A tyrosine on a helix of the bacterial transcriptional regulator MraZ sat amid the site studied here, with leucines, a proline and a phenylalanine nearby and charged residues around them. The binder was a 64-residue miniprotein. All structures and binding effects described here were computed, and none was measured in a laboratory.

Target sequence: MFRGASTLNMDQKGRFAVPAKYREELTERCAGQFILTVNVINTGDRCLWLYPQDEWENVERKVVQLPSFDGRAQALKRLLIGYATDCDLSSAGRVRVSAPLREFAGLEKRIVLIGQGNKFEIWDEAVWQMKLPDWLSQPEDRQLSIELESLSL

Starting binder: MTEEEIYKIIEKLAKKGPNSSSIQKVAKKFTKDDIPNLRKVKEEAKKSGDYIIWLGLIFILDLL

Modelled complex:
Amino acid sequence: MFRGASTLNMDQKGRFAVPAKYREELTERCAGQFILTVNVINTGDRCLWLYPQDEWENVERKVVQLPSFDGRAQALKRLLIGYATDCDLSSAGRVRVSAPLREFAGLEKRIVLIGQGNKFEIWDEAVWQMKLPDWLSQPEDRQLSIELESLSL
Amino acid sequence: MTEEEIYKIIEKLAKKGPNSSSIQKVAKKFTKDDIPNLRKVKEEAKKSGDYIIWLGLIFILDLL
Repeated sequence: MFRGASTLNMDQKGRFAVPAKYREELTERCAGQFILTVNVINTGDRCLWLYPQDEWENVERKVVQLPSFDGRAQALKRLLIGYATDCDLSSAGRVRVSAPLREFAGLEKRIVLIGQGNKFEIWDEAVWQMKLPDWLSQPEDRQLSIELESLSL
Repeated sequence: MTEEEIYKIIEKLAKKGPNSSSIQKVAKKFTKDDIPNLRKVKEEAKKSGDYIIWLGLIFILDLL
């Protein structure tokens, strides 16, 4: 289970070092094999999703099986799968983000890698800093509010 | 190729569901002479919030 946020430096070729705290699990679980894709579900939240290969297979199976009642929802689902690319951990513990994926997410030198339980998100650091206040000030998410009230936070 | 023709091609790609193969096939319809108009359509799609067209053009331009 992946958790925590790490600010990292990405080089000019789009490579960054995966924090050491994740590397043993990633090597044992998926042999350093990842799938990198775009978050097209929340259009205001342009980030990348980085899945271990075994988790991606679960997600892909579920996404393929979703009933489609909306042509736009079906197109967005296809974009998630259609832009998914293989991404492997190098022997030096680094992964690479291709140029088009860097452009989509607006990634520059400083990025944030965020553990989300079953996957990571990759954000540009400046964008991440601007988005955090916006997310915390959205009180109209009634489903989330109900779930939070059930927790003893 | 005109901006309107470019937009229709990318719109068709998006409606059919892009993948690595279909993106490469669509990129082959363009030459380097089309790059200025491809960039114009990309910028218009970004400004209007048409992220599906914008994303497609990001990937097409990377192949040219």

The binder's fourth helix supplied most contacts, reaching that tyrosine, Tyr83, along with MraZ's Leu79, Pro100 and Phe104. Each step mutated the baseline, meaning the best binder so far.

## Step 1: S20G

The binder's Ser20, in helix 2, had no lasting contact with MraZ. Glycine left predicted binding about the same. It made no steady contact either, and the baseline stayed.

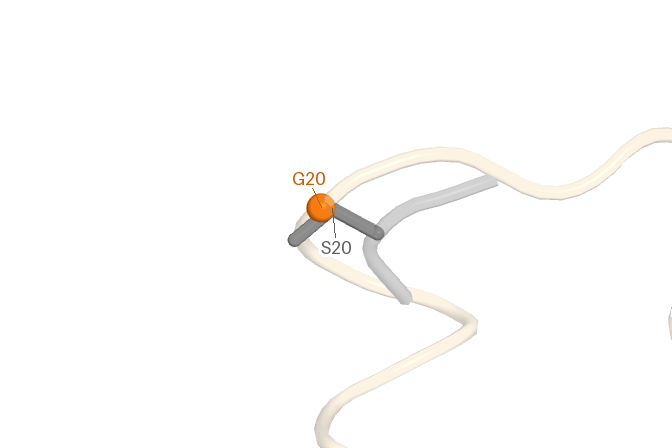
S20G, with no target residue near enough to draw; close-ups show old side chains in gray, new ones in orange and target residues in blue. Only one of the repeated predictions is pictured each time, with dashes for its possible hydrogen bonds; the text follows the consensus of the predictions, so the two can differ.

## Step 2: K15D

Lys15, in binder helix 1, only grazed the target's Arg78. Reversing its charge made little predicted difference. Aspartate might attract arginine, but the complex was too uncertain to show such a pairing, and the mutation was dropped.

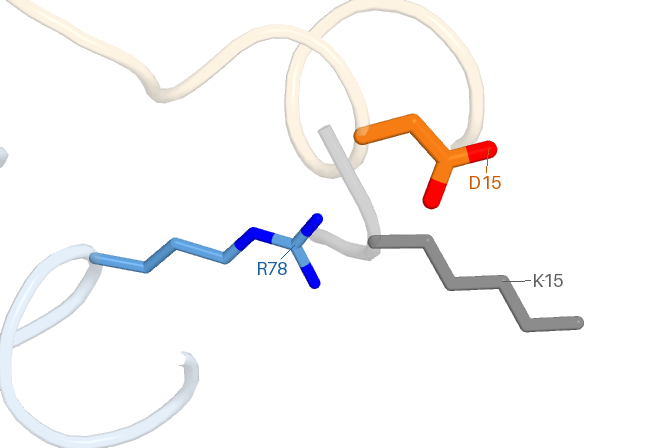
K15D beside the target's Arg78.

## Step 3: P18Q, K42N, G56I

The binder's loop residue Pro18 rested against MraZ's Leu79 and Tyr83, Lys42 in helix 3 formed a salt bridge with Glu103, and Gly56 in helix 4 brushed Tyr83. Together the mutations were predicted to impair binding. No reliable arrangement emerged; a looser loop, a lost charge pair or crowding could each have contributed.

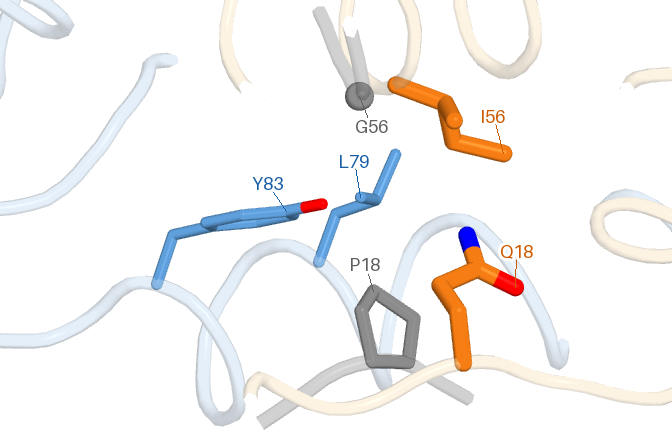
P18Q and G56I with the target's Leu79 and Tyr83.

## Step 4: S20E, Y51L, L55R

Ser20 lay off the interface, while on binder helix 4, Tyr51 touched the target's Thr43 and Leu55 nestled among Val38, Tyr83 and Phe104. Predicted binding suffered. The binder's placement was uncertain, and a charge in that greasy pocket was a plausible, unisolated cause.

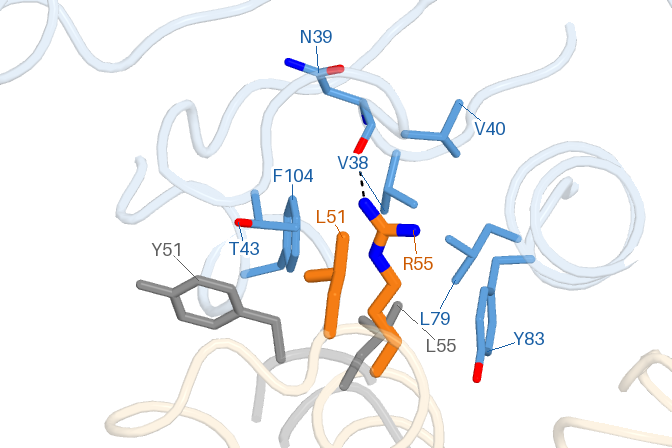
L55R and Y51L near the target's Val38, Thr43, Tyr83 and Phe104.

## Step 5: N19D, I52V, D62V

The binder's loop residue Asn19 skimmed MraZ's Gly82; in helix 4, Ile52 met Leu79 and Asp62 met Pro100. This trio was predicted to impair binding. Valine at 52 may have covered less nonpolar surface, but without a dependable model the cause stayed open.

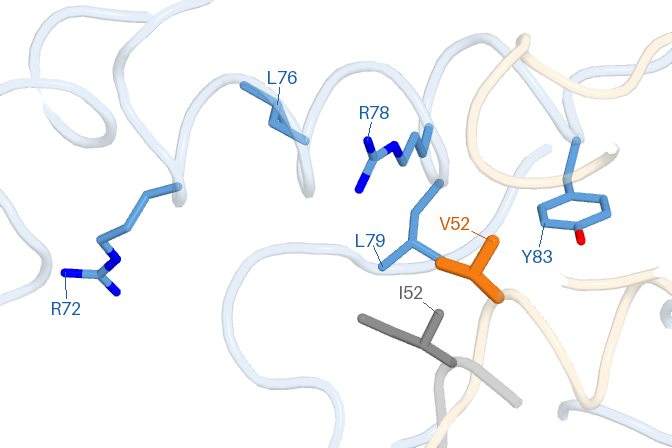
I52V near the target's Arg78, Leu79 and Tyr83.

## Step 6: I58L

Ile58, on binder helix 4, lay against the target's Pro100, Glu103 and Phe104. Leucine was predicted to improve binding greatly, and this became the baseline.

Leu58 kept the same partners. Elsewhere, the binder's Tyr51 reached Phe104 and Ile52 reached Arg78, although its Glu43 came near the like-charged Glu103. Leucine branches farther from the backbone than isoleucine and suits helices better, so it probably let the whole helix seat more snugly.

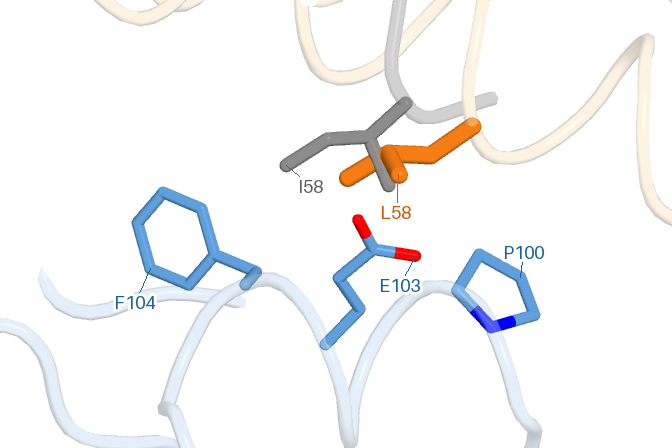
I58L against the target's Pro100, Glu103 and Phe104.

## Step 7: K15Y, L55W, F59S

In the new baseline, Lys15 had a backbone hydrogen bond with MraZ's Arg78, Leu55 filled its pocket, and Phe59 on helix 4 contacted Tyr83, Thr85, Pro100 and Leu101. A large loss of binding was predicted. The complex was unresolved, but tryptophan may have overfilled one space while serine emptied another.

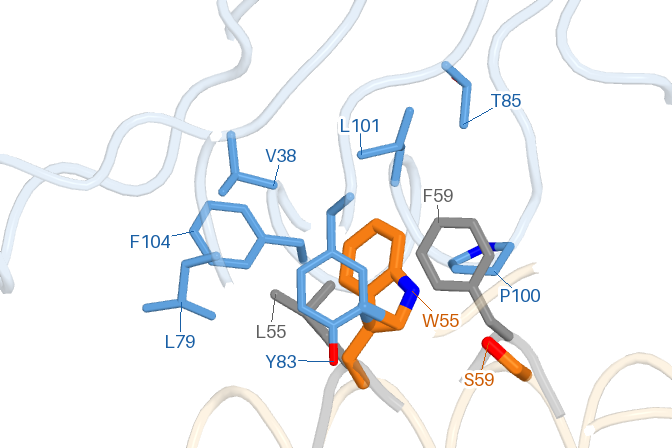
L55W and F59S among the target's Val38, Tyr83, Pro100 and Phe104.

## Step 8: A14V

Ala14, in binder helix 1, also shared a backbone hydrogen bond with the target's Arg78. With valine, predicted binding hardly moved. The bond survived, as backbone interactions often can, and the binder's Ile52 gained contact with Ala75. Alanine stayed in the baseline.

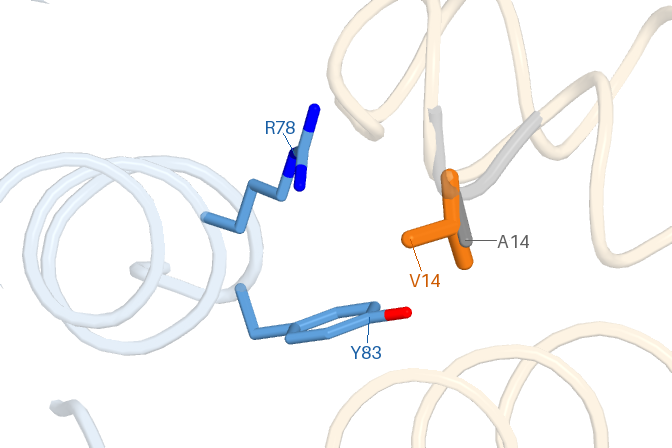
A14V near the target's Arg78 and Tyr83.

## Step 9: K15E, I52L, W54K

Besides Lys15's bond to MraZ's Arg78, this step involved Ile52, which touched Arg78 and Leu79 and had a backbone hydrogen bond with Tyr83, and Trp54, which leaned on Arg46 and Phe104 from helix 4. The set was predicted to impair binding severely. No trustworthy geometry resulted, though trading a ring for a positive charge beside Arg46 could have been costly.

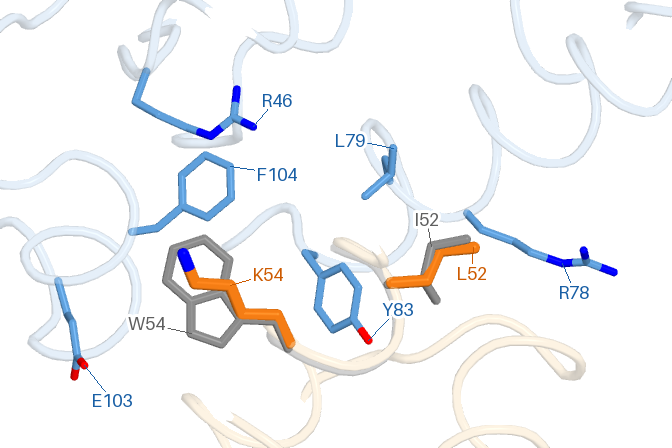
I52L and W54K with the target's Arg46, Arg78, Leu79 and Phe104.

## Step 10: P18E

The binder's Pro18 now sat against the target's Arg78 and Tyr83. Glutamate alone was predicted to impair binding sharply.

Glu18 merely grazed Gly82, forming no salt bridge with Arg78. The binder also lost Ala14's bond to Arg78, Tyr51's contact with Phe104 and the Glu43 approach to Glu103. Proline's rigid, nonpolar ring probably both covered Tyr83 and held the loop in place.

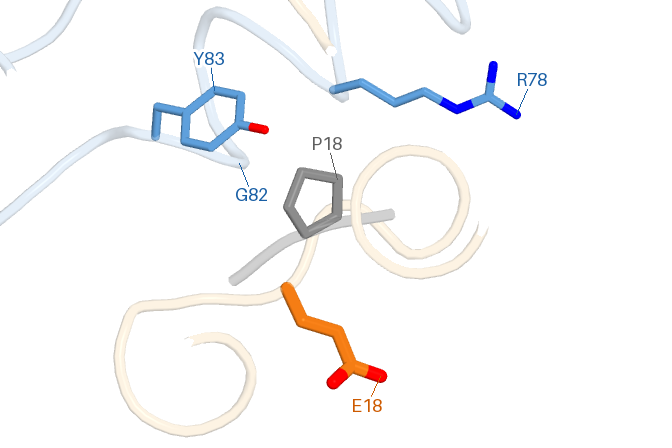
P18E near the target's Arg78, Gly82 and Tyr83.

## Step 11: A14Q, L55V, F59H

Ala14 bonded to MraZ's Arg78, while Leu55 and Phe59 flanked Tyr83. Predicted binding fell steeply. The model could not place the binder reliably; a shorter side chain at 55 and a more polar ring at 59 may have weakened the hydrophobic core.

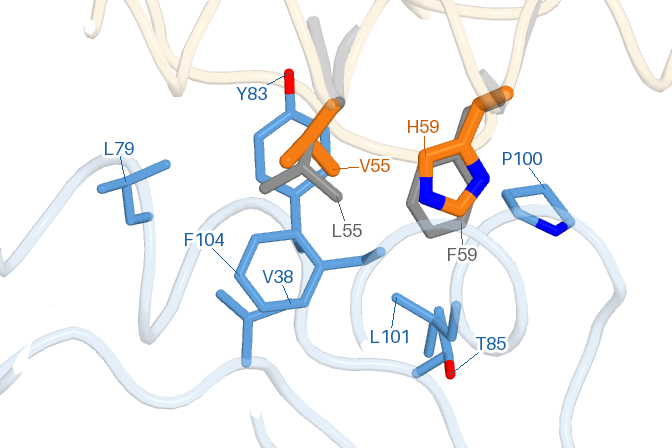
F59H and L55V among the target's Val38, Tyr83, Leu101 and Phe104.

## Step 12: L55M

Here only Leu55 changed, in its pocket of target residues Val38, Tyr83 and Phe104. Methionine was predicted to impair binding. It kept those neighbors, but the binder's Tyr51 lost Phe104. Shape evidently mattered as well as greasiness, with branched leucine likely fitting better than a flexible chain.

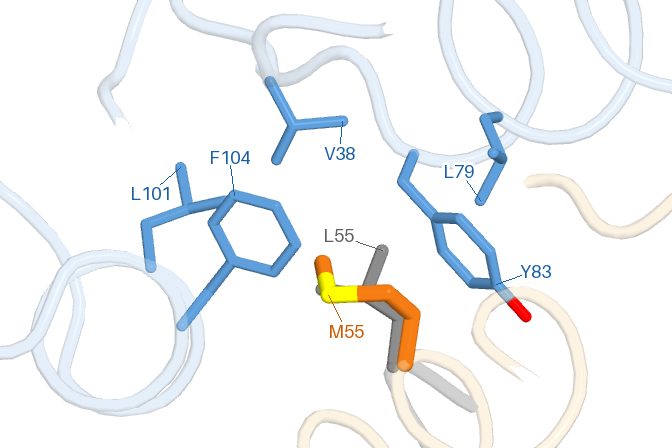
L55M among the target's Val38, Tyr83 and Phe104.

## Step 13: A14V, Y51W, F59M

Ala14 bonded to the target's Arg78, Tyr51 lay against Arg46 and Phe104, and Phe59 spanned Tyr83 to Leu101. The prediction was much weaker binding, with no settled complex. Since A14V alone had been neutral, suspicion fell on the larger ring at 51, the lost ring at 59, or both.

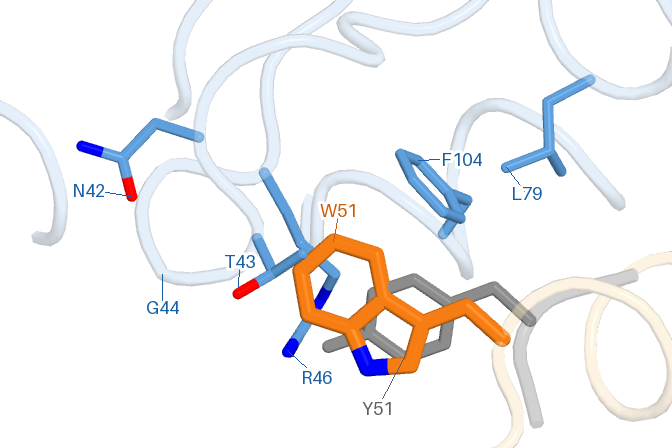
Y51W near the target's Thr43, Arg46 and Phe104.

## Step 14: L58R

The binder's Leu58 contacted MraZ's Pro100, Glu103 and Phe104. Arginine was predicted to impair binding heavily. Pairing with Glu103 was conceivable, but no credible arrangement appeared, suggesting that this position needed nonpolar packing more than a complementary charge.

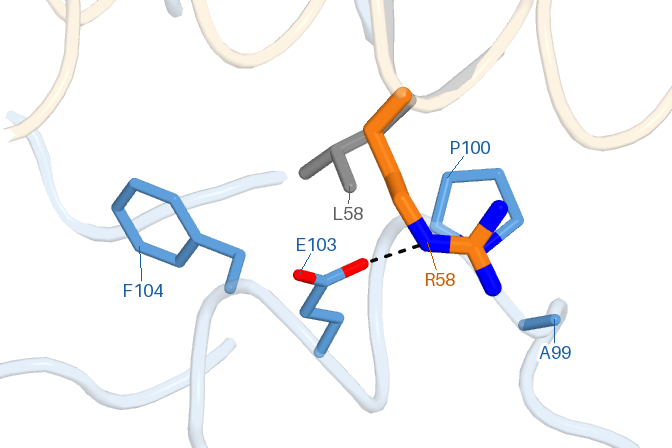
L58R beside the target's Pro100, Glu103 and Phe104.

## Step 15: P18L, Y51F, D62E

Pro18 touched the target's Arg78 and Tyr83, Tyr51 touched Arg46 and Phe104, and Asp62 touched Pro100. Predicted binding dropped markedly, leaving the interface uncertain. Losing proline again was a reasonable suspect, though the other mutations could not be cleared.

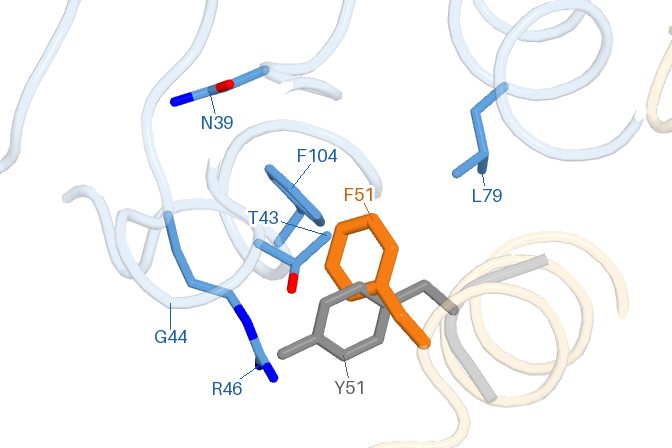
Y51F near the target's Thr43, Arg46 and Phe104.

## Step 16: I9V, Y51D, W54Y

Ile9, in binder helix 1, had no steady target contact, while Tyr51 and Trp54 both lay against MraZ's Arg46 and Phe104. The combination was predicted to improve binding, and all three mutations entered the baseline.

Asp51 formed a salt bridge with Arg46 and still touched Phe104, Tyr54 kept tryptophan's partners, and Val9 stayed off the interface. The binder's Lys46 also gained a backbone hydrogen bond with the target's Arg46. The new charge pair was an appealing explanation, but no variant isolated it.

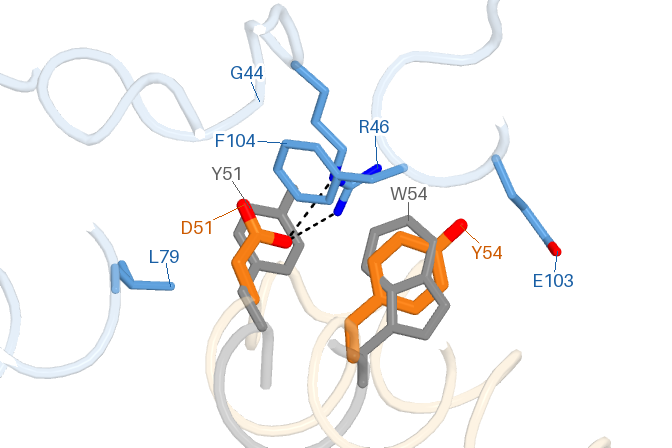
Y51D and W54Y with the target's Arg46 and Phe104.

## What MraZ wants from a binder

The best design carried I9V, Y51D, W54Y and I58L. Its interface was modelled confidently, and its predicted binding far exceeded the starting binder's.

Final binder: MTEEEIYKVIEKLAKKGPNSSSIQKVAKKFTKDDIPNLRKVKEEAKKSGDDIIYLGLLFILDLL

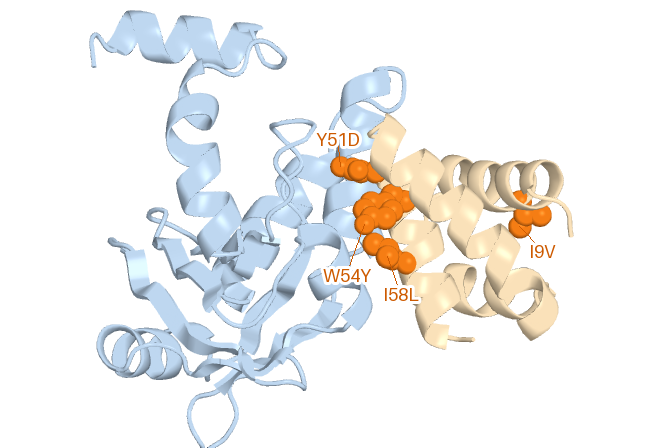
The final complex, with MraZ in pale blue, the binder in pale orange and side chains changed from the start as orange spheres.

The predictions favored a well-fitted nonpolar face on binder helix 4: Leu55 among the target's Val38, Tyr83 and Phe104, and Leu58 against Pro100 and Phe104. They also favored Pro18 beside Arg78 and Tyr83. Ile52 and aromatic Phe59 completed that face, though they were only ever changed in combinations.

At the rim, the favored design placed an acid at 51 and an aromatic ring at 54 next to MraZ's Arg46, and kept Lys42 paired with Glu103. Binder positions 14, 15 and 20 tolerated the single mutations tried. The changes to avoid, by these predictions, were glutamate at 18, methionine at 55 and arginine at 58: a nearby opposite charge or similar greasiness did not make up for the original fit.